# Fitting a nanobody to an SRPBCC domain protein

How do you bind a surface where acidic side chains lie among prolines and other nonpolar groups? Covering hydrocarbon is generally favorable, but stripping water from a neighboring charge is costly. That is the problem posed by our target, an SRPBCC domain-containing protein from Methylophaga.

Here is the target: MERIMAERELEELEIIRRISASPEAVYKAWTEPELMKQWLAPDPNIVIYVENDPNPGGLLHIEMKSPDGTQHFIDGKYQKLTPHSFIAKSWKYSGPVDIIQDIETLLEINFTAVDPGCTDLKLTQSRLKTKEACDAYEADWPSCLDKLQNIFLH

And here is our starting nanobody: QVQLVESGGGLVQAGGSLRLSCAASGSGYFIISMGWYRQAPGKERELVAAITRSGSTNYADSVKGRFTISRDNAKNTVYLQMNSLKPEDTAVYYCNFEMGKIALYRGDIQDYWGKGTPVTVSS

Co-folded model of the target and the binder:
Amino acid sequence: MERIMAERELEELEIIRRISASPEAVYKAWTEPELMKQWLAPDPNIVIYVENDPNPGGLLHIEMKSPDGTQHFIDGKYQKLTPHSFIAKSWKYSGPVDIIQDIETLLEINFTAVDPGCTDLKLTQSRLKTKEACDAYEADWPSCLDKLQNIFLH
Amino acid sequence: QVQLVESGGGLVQAGGSLRLSCAASGSGYFIISMGWYRQAPGKERELVAAITRSGSTNYADSVKGRFTISRDNAKNTVYLQMNSLKPEDTAVYYCNFEMGKIALYRGDIQDYWGKGTPVTVSS
């Protein structure tokens, strides 16, 4: 009757992208603040501040700004990292967008080498709680990932 | 382009019931709210009922207790169950979806309207 097998959250999403860079380079773009600032906000928003400790138990804080001056915040905590291969961290939004407000999601990123200079990035986000939150994140990730690819295209 | 497709209108005797539905076609959008408006001849379009994505509802006083709005998020569909219909409910009924493309950017949010479905309640 109820969801008894709740090993997974009610809603989740998965996005796969091929990035023209090695797993080490793509992993670095997910962990170094100066690189994260270039891509981790969905267009037309920009990242204005990043604080990131990419170690188990380390904290993540991202501040984003919309063209109208509205600010958006992400807070997270790293759970597991395998250098150049895997990241698991929590990902929680706060700001004026109430459909995703304060939902503590789990973000998992797999970096798989395809060729020496090419990575299949698999982004899985779970614990989204509602279809509306899932739809919102699914709408916003693509432009972020496009910018991530563009870092490596010069 | 997003299109809203309404169905379920028609002619009904006073005291009867109708169920309206409205589905959004297309992809690449997320829905903030859905609602029903109506416009009788010679009058302004008025809100009948609205429902947010969280399930909060709002009804016009004239329909409270008689009409029920509901949604099916998997189908991007909103419904209006209209019971105990009166001749005064005669109007063209329009669905309205408030939708966006980028969650973190409110400048992208727009209202979308259906073409309308006529409801006639005869006495």

All structures and outcomes here are computed predictions, so real binding may differ. Numbering runs sequentially along each chain, without an antibody scheme. Every step mutates the nanobody's binding loops, or CDRs, in the best design so far, which I call the parent sequence.

## Step 1: Alanine 103 to tyrosine

We begin in CDR3 with alanine 103 to tyrosine. The starting nanobody has no reliable placement on the target, so the alanine's contacts are unknown. The predicted consequence for complex formation: a loss. The bulkier variant cannot be placed either, and we keep alanine.

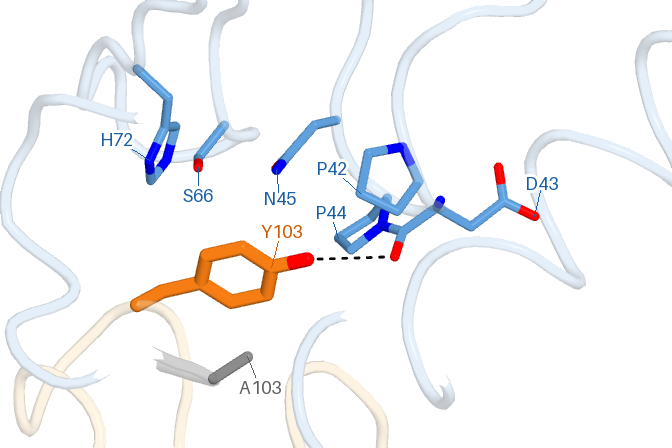
Alanine 103 to tyrosine, with the binders superposed, the old side chain gray, the new one orange, and target residues including Pro42, Asn45 and His72 blue. In every panel, a dashed line is a polar contact in that particular model; the text goes by what most predictions agree on, which may be fewer bonds.

## Step 2: Tyrosine 105 to serine

Tyrosine 105 to serine removes a CDR3 ring whose partners we cannot assign. My guess, from the prediction, is that this weakens binding. Serine's contacts are equally uncertain, but a hydroxyl alone apparently cannot replace tyrosine, which stays.

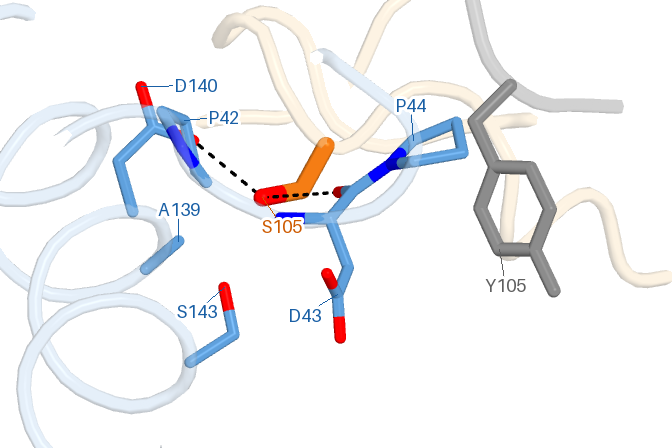
Tyrosine 105 to serine, superposed, with target Asp43, Ala139 and Asp140.

## Step 3: Tyrosine 105 to leucine

Tyrosine 105 to leucine swaps that same ring for a branched hydrocarbon. Relative to the parent sequence, this is likely detrimental to modelled binding. No dependable arrangement emerges, though nonpolar character alone seems insufficient too. We retain tyrosine.

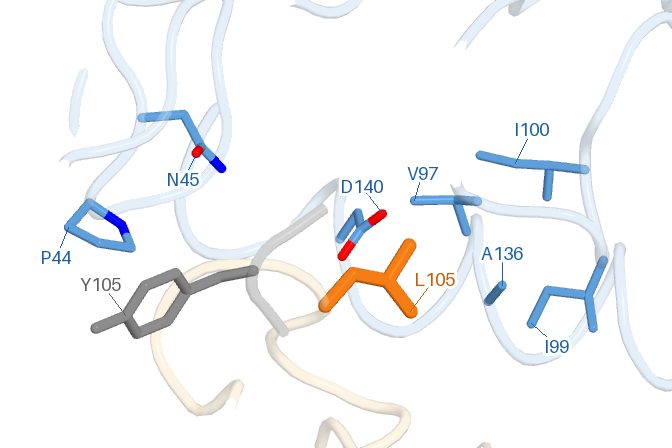
Tyrosine 105 to leucine, with target Val97, Ile99 and Ile100.

## Step 4: Lysine 101 to valine

Lysine 101 to valine removes a CDR3 positive charge with no established partner. The change seems to hurt predicted binding. Valine has no trustworthy contacts; perhaps the charge suits this acidic target. Lysine remains.

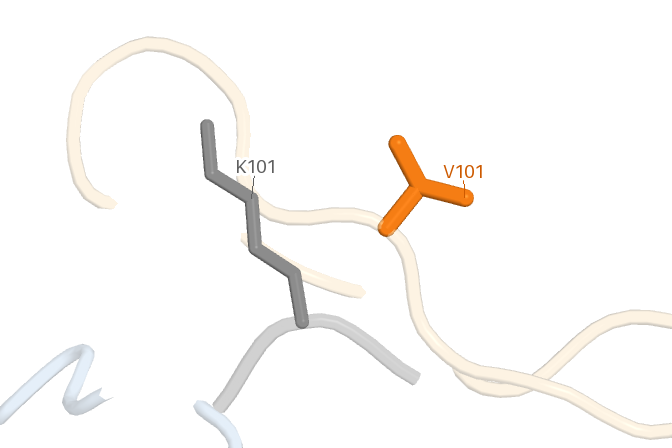
Lysine 101 to valine, superposed, with no target residue close enough to draw.

## Step 5: Leucine 104 to isoleucine

Leucine 104 to isoleucine moves a branch point in a CDR3 side chain whose surroundings are unresolved. The change hurts computed binding. The complex remains uncertain, but since these residues are isomers, shape may matter. We keep leucine.

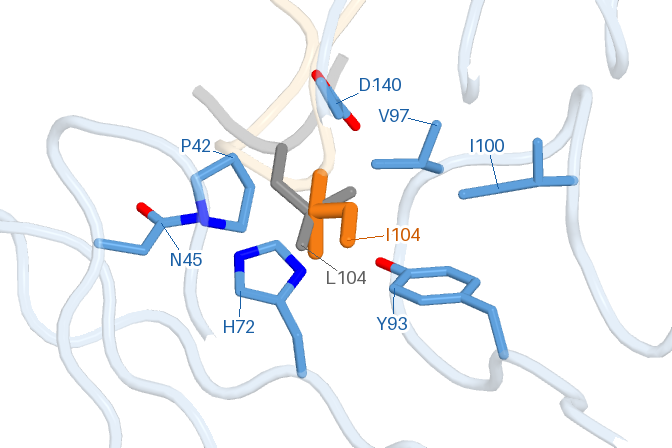
Leucine 104 to isoleucine, with target Pro42, His72 and Tyr93.

## Step 6: Positions 53, 104 and 105

We combine arginine 53 to phenylalanine in CDR2 with leucine 104 to phenylalanine and tyrosine 105 to histidine in CDR3. None of the old residues has known contacts. The expected consequence for binding: a loss. Without a credible complex we cannot single out a cause, and all three are dropped.

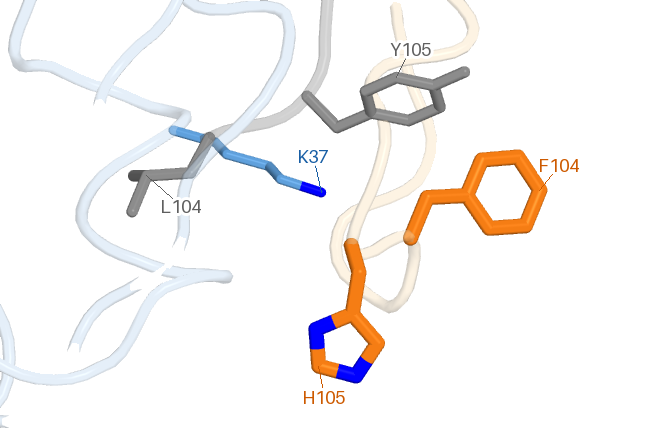
Leucine 104 to phenylalanine and tyrosine 105 to histidine, superposed, with target Lys37.

## Step 7: Leucine 104 to glutamate

Leucine 104 to glutamate replaces the still unplaced leucine with a negative charge. My reading is that predicted binding weakens. Repulsion from the acidic target is conceivable, although no reliable contacts show it. Leucine stays.

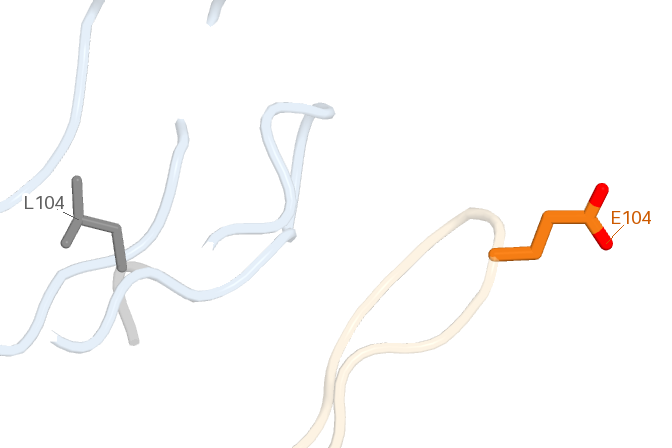
Leucine 104 to glutamate, superposed, with no target residue within drawing range.

## Step 8: Arginine 106 to proline

Arginine 106 to proline alters another CDR3 residue with undetermined partners. Against the parent sequence, this is expected to be detrimental to binding. The variant's placement is doubtful, and either lost charge or a constrained backbone could be responsible. We retain arginine.

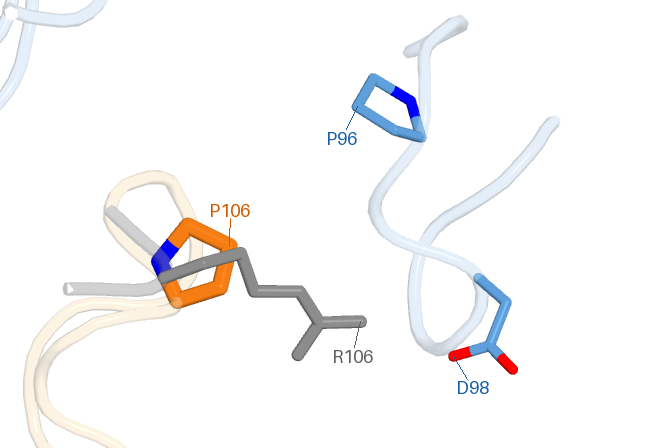
Arginine 106 to proline, with target Pro96 and Asp98.

## Step 9: Positions 101, 102 and 105

Now take lysine 101 to proline, isoleucine 102 to leucine and tyrosine 105 to phenylalanine, all at CDR3 positions without assigned contacts. The combination seems to hurt modelled binding. No clear interface appears to explain why, and the parent sequence stands.

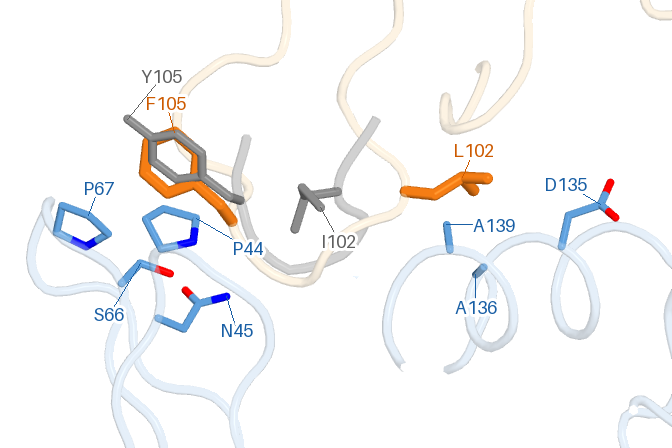
Tyrosine 105 to phenylalanine and isoleucine 102 to leucine, with target Pro44, Pro67 and Ala136.

## Step 10: Isoleucine 102 to phenylalanine

Isoleucine 102 to phenylalanine enlarges a nonpolar side chain whose neighbors are unknown. The change hurts predicted binding. The ring finds no definite home, so extra hydrophobic bulk may be unhelpful here. Isoleucine remains.

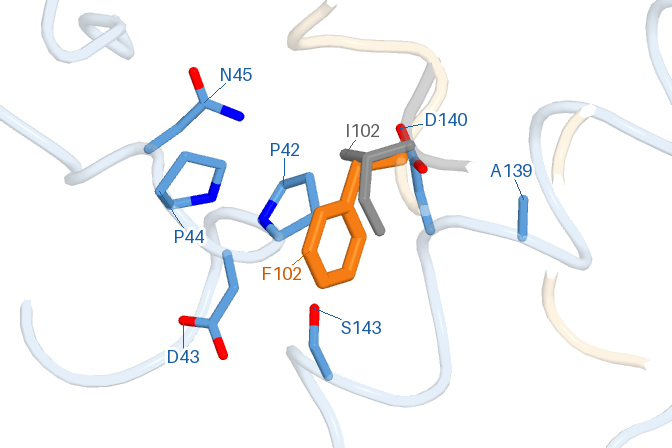
Isoleucine 102 to phenylalanine, with target Pro42, Asn45 and Asp140.

## Step 11: Positions 30, 102 and 105

Phenylalanine 30 to methionine, in CDR1, joins isoleucine 102 to valine and tyrosine 105 to histidine. The original contacts are again undefined. The computed consequence for complex formation: a loss. The new structure is too uncertain to explain it, and we discard the set.

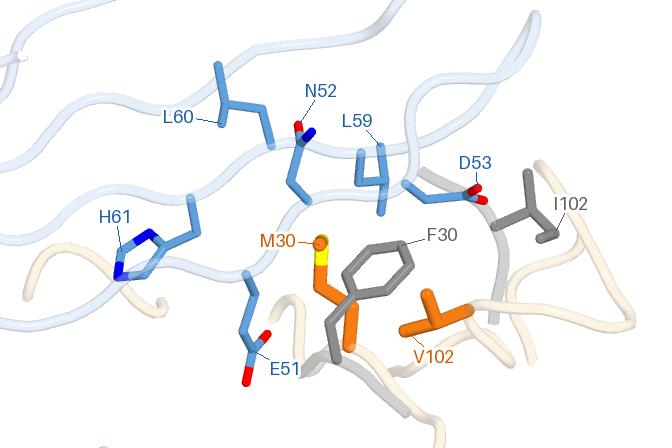
Phenylalanine 30 to methionine and isoleucine 102 to valine, superposed, with target Glu51, Leu59 and His61.

## Step 12: Positions 53, 103 and 104

Arginine 53 to leucine, alanine 103 to tyrosine and leucine 104 to threonine replace residues with no settled partners. My guess, following the model, is that they weaken binding. Contacts stay unresolved; the tyrosine is unfavorable alone in step 1, but its share here is unknown. None is kept.

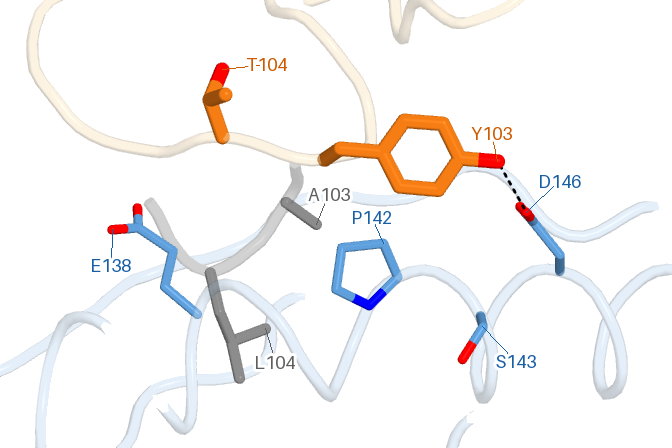
Leucine 104 to threonine and alanine 103 to tyrosine, superposed, with target Glu138, Pro142 and Asp146.

## Step 13: Leucine 104 to valine

Leucine 104 to valine shortens a side chain we cannot locate on the target. Relative to the parent sequence, this is likely detrimental to predicted binding. Valine cannot be located either, but like isoleucine it branches beside the backbone, which again suggests that shape matters. We keep leucine.

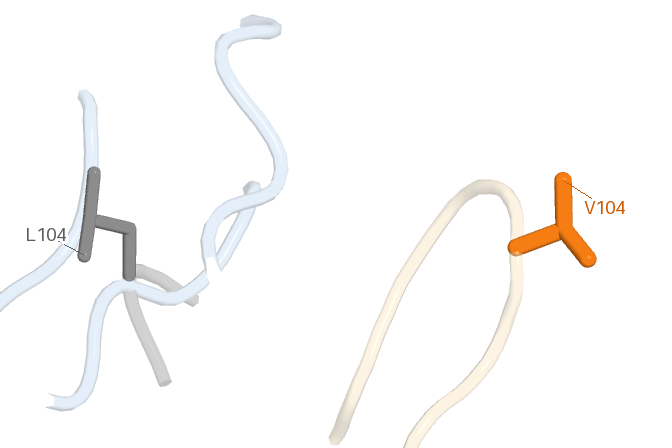
Leucine 104 to valine, superposed, with no target residue near enough to show.

## Step 14: Isoleucine 102 to serine

Isoleucine 102 to serine exchanges a hydrocarbon with unknown neighbors for a small polar side chain. The change seems to help predicted binding, and this becomes the parent sequence.

We now have a complex we can interpret. The nanobody's Ser102 rests against target Pro42 and forms hydrogen bonds with target Asn45 and Asp140. A hydroxyl can both donate and accept hydrogen bonds, so it plausibly compensates these groups for the water they lose. Isoleucine's side chain cannot, and neither can the leucine, phenylalanine or valine tried here, although leucine and valine appear only alongside other mutations. Serine's small size may also help the loop fit.

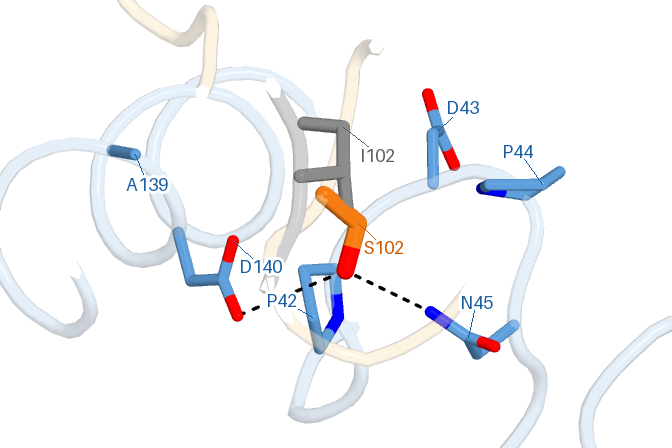
Isoleucine 102 to serine, with target Pro42, Asn45 and Asp140.

## Step 15: Glycine 100 to alanine

Glycine 100 to alanine adds a methyl group at a CDR3 position that makes no consistent contact with the target. The change helps computed binding, and we carry it forward with Ser102.

Alanine makes no lasting contact either, so the interface does not explain the gain. One possibility is that replacing flexible glycine steadies the loop in a useful shape.

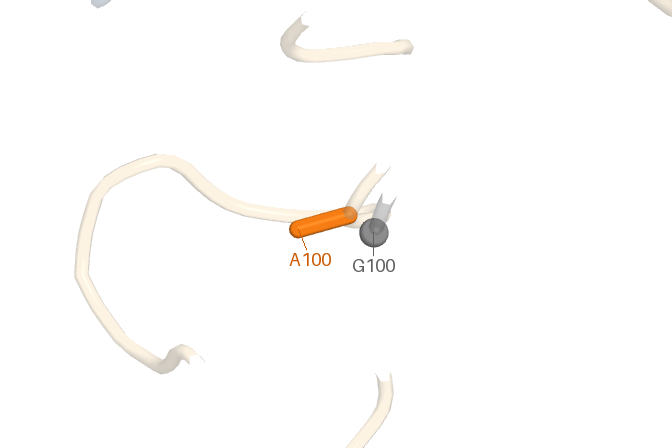
Glycine 100 to alanine, with no target residue close enough to draw.

## Step 16: Positions 101, 103 and 109

Within CDR3, we combine lysine 101 to arginine, alanine 103 to serine and isoleucine 109 to valine. The lysine only grazes target Asp43, Ala139 and Asp140. The alanine lies against target Ala136 and hydrogen-bonds through its backbone to Asp140, while the isoleucine has no regular target partner. The predicted consequence for complex formation: a gain, and all three are kept.

The nanobody's Arg101 now lies against target Asp43 and Pro44, where its broad, positive end may suit an acid beside a proline ring. Its Ser103 preserves alanine's contacts and adds a side-chain hydrogen bond to target Asp140, without the bulk of the tyrosine tried earlier. Its Val109 still has no regular partner. The new contacts could explain the gain, but no variant separates the three mutations.

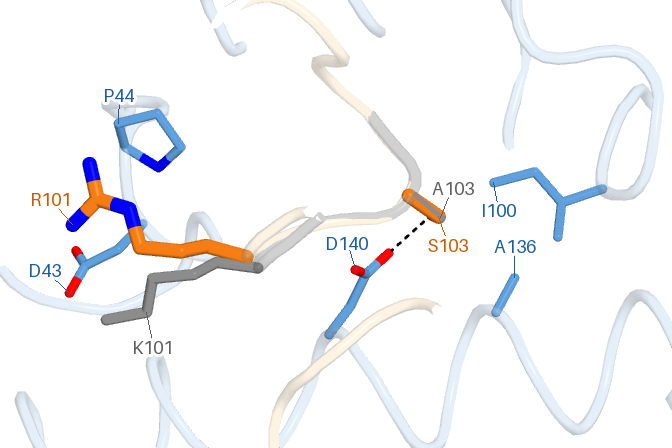
Alanine 103 to serine and lysine 101 to arginine, with target Asp43, Pro44, Ala136 and Asp140.

## What this target asks of a binder

The best design overall is: QVQLVESGGGLVQAGGSLRLSCAASGSGYFIISMGWYRQAPGKERELVAAITRSGSTNYADSVKGRFTISRDNAKNTVYLQMNSLKPEDTAVYYCNFEMARSSLYRGDVQDYWGKGTPVTVSS

It carries Ala100, Arg101, Ser102, Ser103 and Val109. It fares far better than the start in the predictions, although confidence in its interface is only moderate.

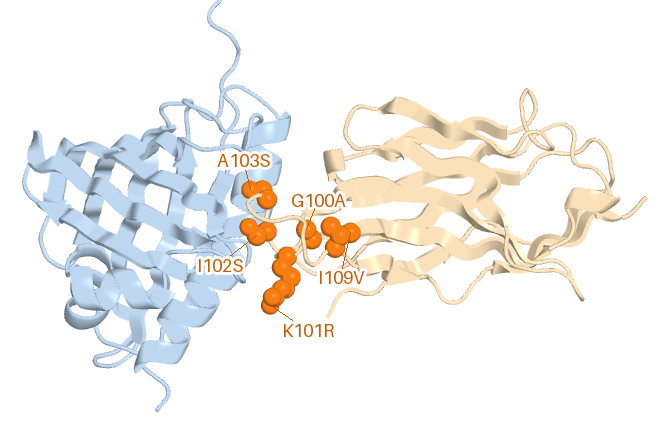
The whole final complex, with the target pale blue, the binder pale orange and the side chains that differ from the start as orange spheres.

The predictions favor an interface carried mainly by CDR3, with small hydroxyl side chains at binder positions 102 and 103 engaging target Asp140, and the former also reaching Asn45. The evidence is clearest for Ser102, which is tested alone. They also favor alanine over glycine at binder position 100 and, more tentatively, arginine at 101.

Around this polar center, they favor nonpolar and aromatic packing. Binder Leu104 nestles among target Pro42, Asn45, Met64, His72 and Tyr93, with a backbone hydrogen bond to His72. Binder Tyr105 covers target Pro44, Ser66, Pro67 and Asp68, and binder Asp108 also touches that Pro44. From CDR1, Phe30 meets target Ile99, Ala136 and Ala139.

The mutations to avoid, on these predictions, are large rings at binder positions 102 and 103, valine at 101, proline at 106, and every tested replacement of Leu104 or Tyr105, though all are tried before Ser102 is in place. The favored binder offers small hydrogen-bonding groups to the target's Asp140 and keeps leucine and tyrosine beside them to cover the neighboring surface.